The binder, a nanobody, covers a largely nonpolar patch on a bacterial SRPBCC family protein. Loops rich in proline and glycine lie beside a helix with exposed hydrophobic side chains, and one loop also carries a lysine.

Target sequence: MQRLIFDHDYSLPPERVFAYLSEHENLGPLFGARILRLRDGTDGHRNGVGSARELKVGPAPPFEETVTEFVPNELIAYEITKGSPLKGHHGEMRFTPEGEGTHLHYEIAFSSKLPGVDFIVAQGLKRNVAKGLASVESAA

Starting nanobody: QLQLVESGGGLVQAGGSLRLSCTASGSVFVAGWFRQGPGKEREFVAVISTFGGLTYYVDSVKGRFTISRDNAKNTLYLQMNSLKSEDTAVYYCAAIDLGNLDDTYWGKGTRVTVSS

At the outset, binder F29, F51, L98 and L101 meet the target loops around P59, P61 and P85. Binder F34, F44 and I96 cover the target loop from L114 to G116, while binder V30, V47, S49, L54 and Y56 face the helix bearing V117, F119 and I120. All structures and outcomes here come from prediction, with nothing measured in an experiment. Each mutant is compared with the parent sequence, meaning the best design so far.

## Positions 47 and 102

V47E+D102T scores far below the parent sequence. In the parent, binder V47 rests against target G116 and I120, and binder D102 forms a salt bridge with target K113. The mutant cannot be placed reliably on the target. Burying a charge on a nonpolar surface is a plausible cause, but its effect cannot be separated from that of removing the aspartate.

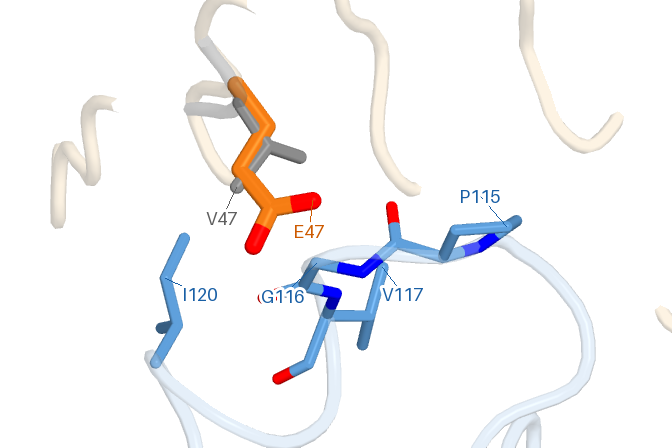
V47E, laid onto the parent's pose, with the old side chain in gray, the new one in orange and target P115, G116, V117 and I120 in blue. Each close-up shows one of several predicted models, with close polar atoms joined by dashes; the text follows the consensus of the predictions, so the two can differ.

## Position 56

Y56P comes out behind in the prediction. Proline keeps the tyrosine's contact with target F119 and adds I120, but binder L54 shifts from target I120 to Q123, and binder F29 loses target P85. Proline is small and restricts the backbone, which may disturb the fit along the helix.

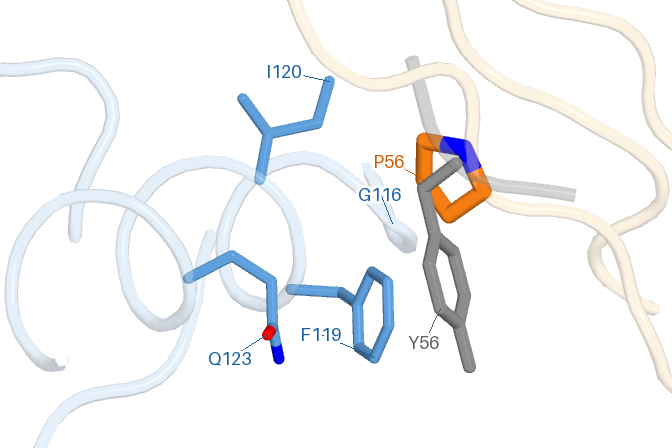
Y56P beside target F119, I120 and Q123.

## Positions 29, 55 and 56

The mutant F29D+T55Y+Y56W falls far behind. In the parent, binder F29 lies against target A60 and P85, binder T55 grazes the helix, and binder Y56 meets target F119. No dependable arrangement emerges for the mutant. Either the charge facing nonpolar loops or the added bulk beside the helix could be responsible.

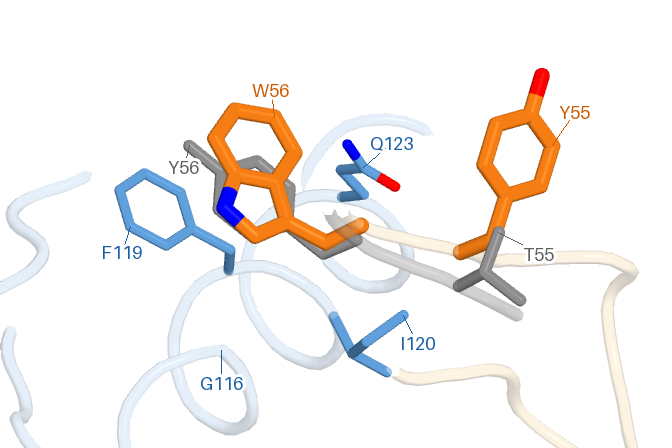
T55Y+Y56W with target F119, I120 and Q123.

## Glutamine at 56

Y56Q scores below the parent sequence. Glutamine still touches target F119, and binder F44 gains target P115, but binder F29 and L98 lose target P85 and P61, respectively. A small polar amide probably makes a poorer partner for the target's phenylalanine than an aromatic ring does.

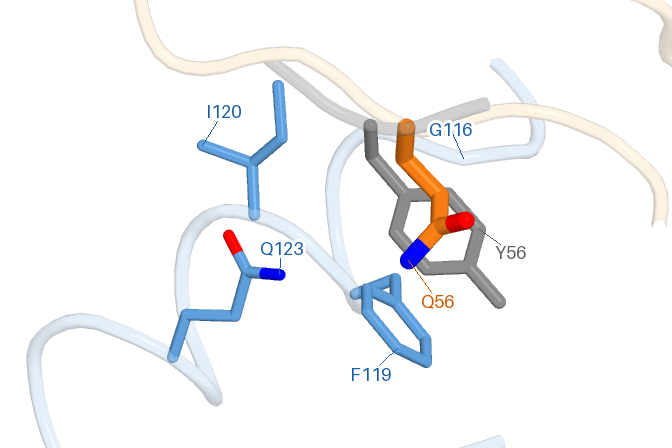
Y56Q near target F119, I120 and Q123.

## Positions 47, 49 and 94

With V47L+S49V+A94S, the design scores far below the parent. The original binder residues meet target G116 and I120 (V47), I120 (S49) and L114 (A94). The mutant's placement is too uncertain to assign contacts. Enlarging neighbouring side chains together may crowd the helix, or serine may suit the target's leucine poorly.

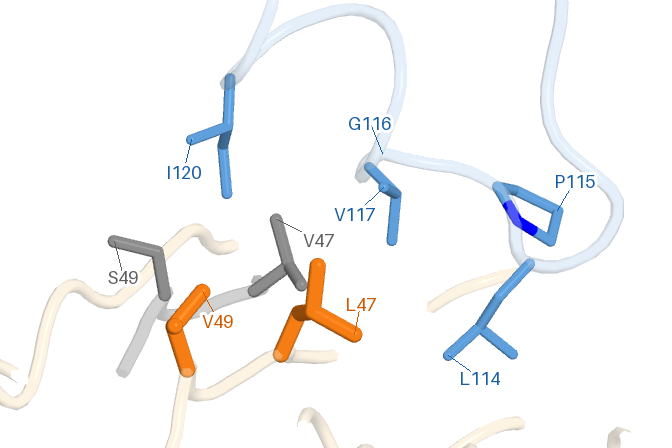
V47L+S49V with target L114, P115, G116, V117 and I120.

## Position 51

F51R scores about level with the parent and is not kept. The phenylalanine lies along target V57, G58 and P59, whereas arginine only brushes P59. Elsewhere, binder I96 gains target V117. Either the ring contributes little in this setting or the new contact offsets its loss.

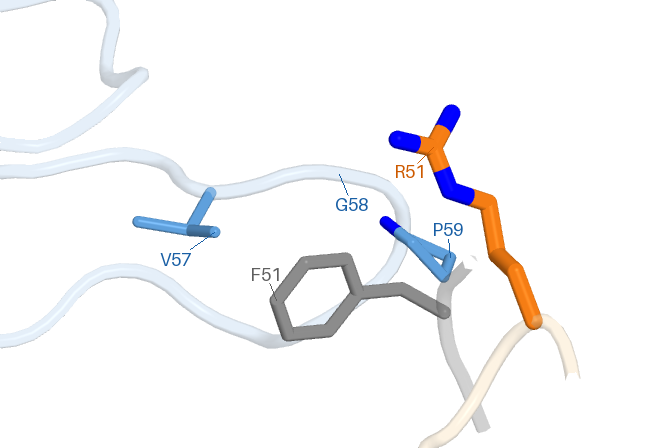
F51R beside target V57, G58 and P59.

## Arginine at 56

Y56R also comes out roughly even, leaving the parent unchanged. Arginine retains target F119, and the surrounding shifts resemble those of Y56Q, except that binder I96 also reaches target V117. Arginine's long chain and flat guanidinium group may replace a ring better than glutamine or proline can.

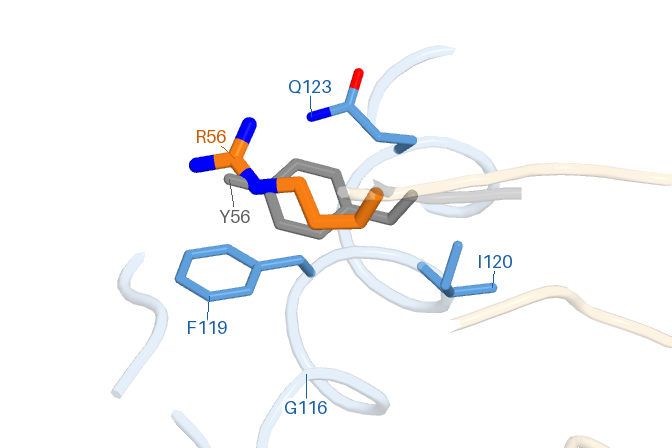
Y56R with target F119, I120 and Q123.

## Position 102

D102E scores far above the parent sequence. The salt bridge to target K113 disappears, and glutamate instead lies against target G83 and hydrogen bonds to its backbone. Binder I96 gains target P85 and V117, and binder F44 gains target P115, although binder F29 and L98 lose their proline contacts. Since the charge is unchanged, the likely advantage is the reach of an extra methylene group. D102E is carried forward.

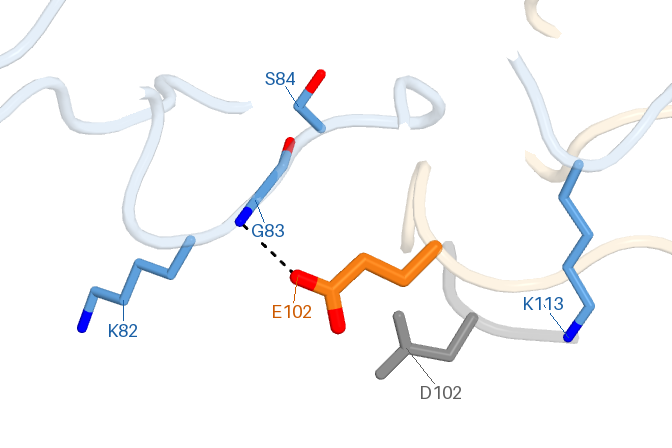
D102E among target K82, G83, S84 and K113.

## Positions 29 and 104

F29Y+T104V comes out behind the new parent. Binder position 29 extends from target A60 to include P61 and P85, and position 104 adds target K113 to L114. However, binder T55 loses a backbone hydrogen bond to target Q123, and binder F44 and A94 lose target P115 and L114, respectively. These losses may outweigh the local gains, though neither mutation can be singled out.

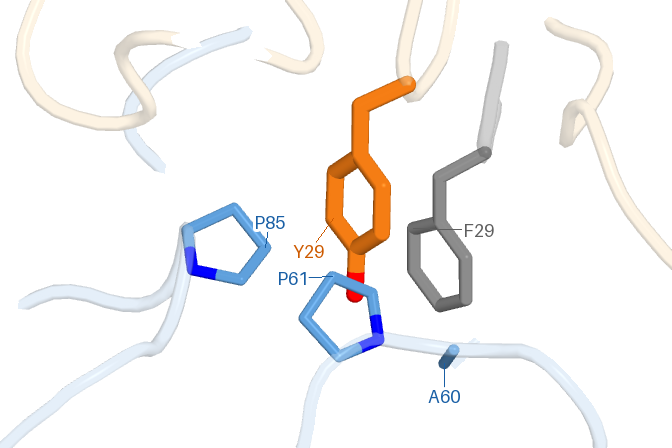
F29Y beside target A60, P61 and P85.

## Position 101

The prediction puts L101W below the parent. Leucine contacts target P61 and P85, and tryptophan adds A60 and S84. Yet binder E102 loses its hydrogen bond to target G83, while binder I96 and L98 lose target P85 and A60, respectively. The bulky indole seems to win its contacts by displacing its neighbours.

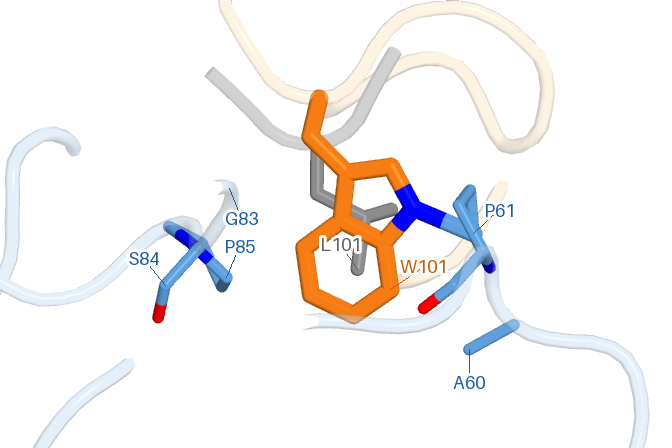
L101W with target A60, P61, G83, S84 and P85.

## Positions 30 and 99

V30A+G99K comes out ahead. Alanine retains only a trace of valine's contact with target V117, and lysine, like the glycine before it, hardly reaches target P61. The contacts do not explain the gain. Both mutations enter the parent sequence.

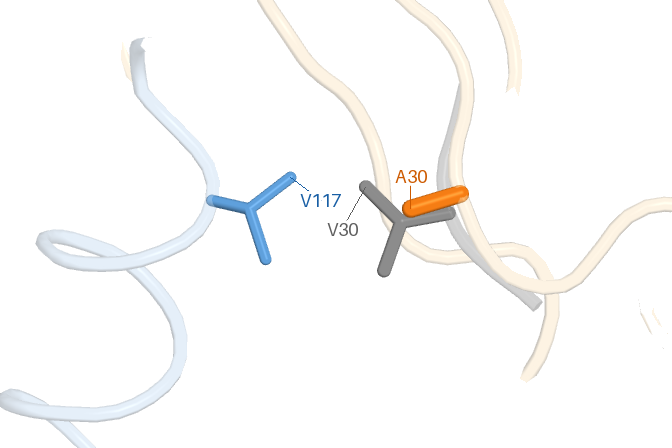
V30A near target V117.

## Positions 52 and 104

G52S+T104V roughly ties with the parent and is set aside. Binder position 52 makes no consistent contact as either residue. Binder V104 again adds target K113 to L114, while binder A94 loses target L114, which suggests an exchange of little net value.

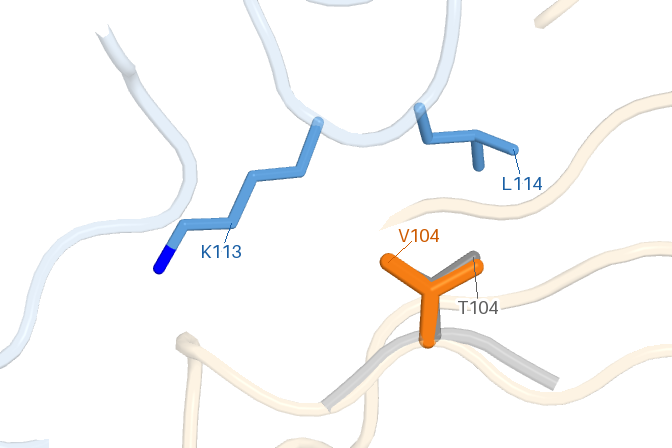
T104V beside target K113 and L114.

## Positions 49, 51 and 104

S49G+F51S+T104V scores about the same as the parent, which stays in place. Binder position 49 skims target I120 before and after, position 51 gives up target P59, and position 104 adds target K113. As with F51R, the binder's ring at 51 appears dispensable in this background.

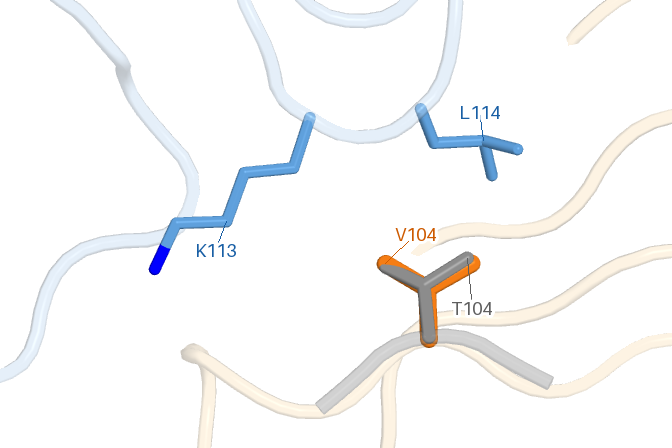
T104V in the triple mutant, with target K113 and L114.

## Positions 28, 29 and 49

V28T+F29Y+S49L scores above the parent sequence, and all three mutations are kept. Where serine scarcely reaches target I120, binder L49 sits against both V117 and I120. Binder position 29 trades target A60 for P61 and P85, and position 28 has no lasting contact either way. Binder F51 spreads onto target A60 and P61, and binder L101 moves from target P61 to G83, while binder A94 and I96 lose target L114 and V117, respectively.

Leucine filling space against the hydrophobic helix is a reasonable explanation, but no mutant isolates it. F29Y has now appeared in both a losing and a winning combination, so its own contribution is unclear.

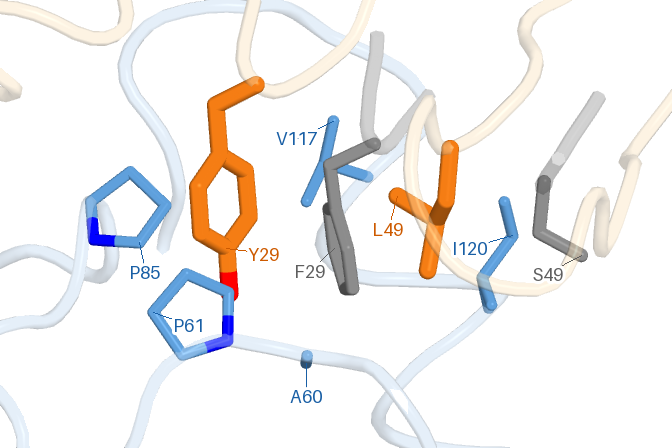
F29Y+S49L with target A60, P61, P85, V117 and I120.

## Positions 32 and 51

G32E+F51L comes out behind in the prediction. Glycine only grazes target L114, whereas binder E32 contacts target L114 and G116 and hydrogen bonds to the backbone of G116 and V117. Binder L51 keeps target P59 but loses A60 and P61, and among other shifts, binder L49 loses target V117. The new hydrogen bonds may not repay the cost of burying a carboxylate, or the ring at 51 may matter more now that it covers more of the loop.

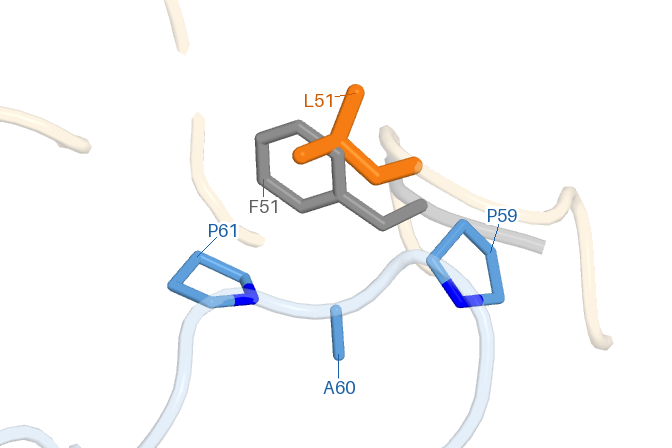
F51L beside target P59, A60 and P61.

## The resulting design

The best design carries V28T+F29Y+V30A+S49L+G99K+D102E. It scores far above the starting nanobody, and its interface is predicted with confidence.

Final sequence: QLQLVESGGGLVQAGGSLRLSCTASGSTYAAGWFRQGPGKEREFVAVILTFGGLTYYVDSVKGRFTISRDNAKNTLYLQMNSLKSEDTAVYYCAAIDLKNLEDTYWGKGTRVTVSS

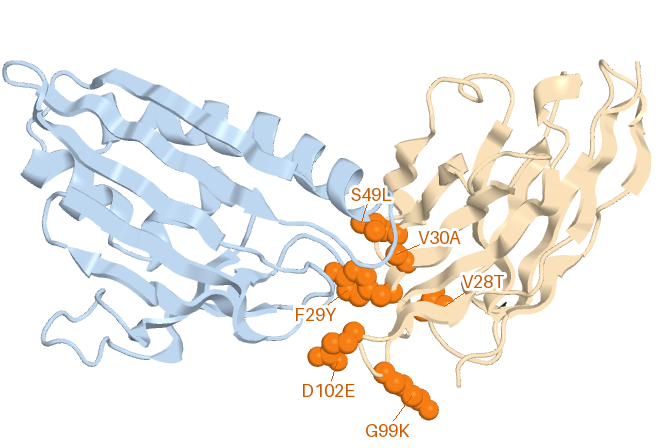
The whole final complex, with the target in pale blue, the binder in pale orange and side chains that differ from the start as orange spheres.

The predictions favor a mostly hydrophobic binding face. Binder Y29, F51 and L101 cover the target loops at P59 to P61 and G83 to P85. Binder F34 and F44 lay aromatic rings along target L114 to G116, and binder I96 spans target P85 and L114. The target helix takes aliphatic side chains at binder positions 47, 49 and 54, and tyrosine at 56, where arginine is tolerated. The clearest single preference is for glutamate over aspartate at binder 102. It reaches the target backbone when introduced, although that bond is not among the final design's main contacts.

The predictions disfavor proline or glutamine at binder 56 and tryptophan at 101. Less certainly, because the mutations come in combinations, they also argue against acidic residues at binder 29, 32 and 47, which face nonpolar surface. Extra contacts at one position are a poor guide to predicted binding unless weighed against what the rest of the interface loses.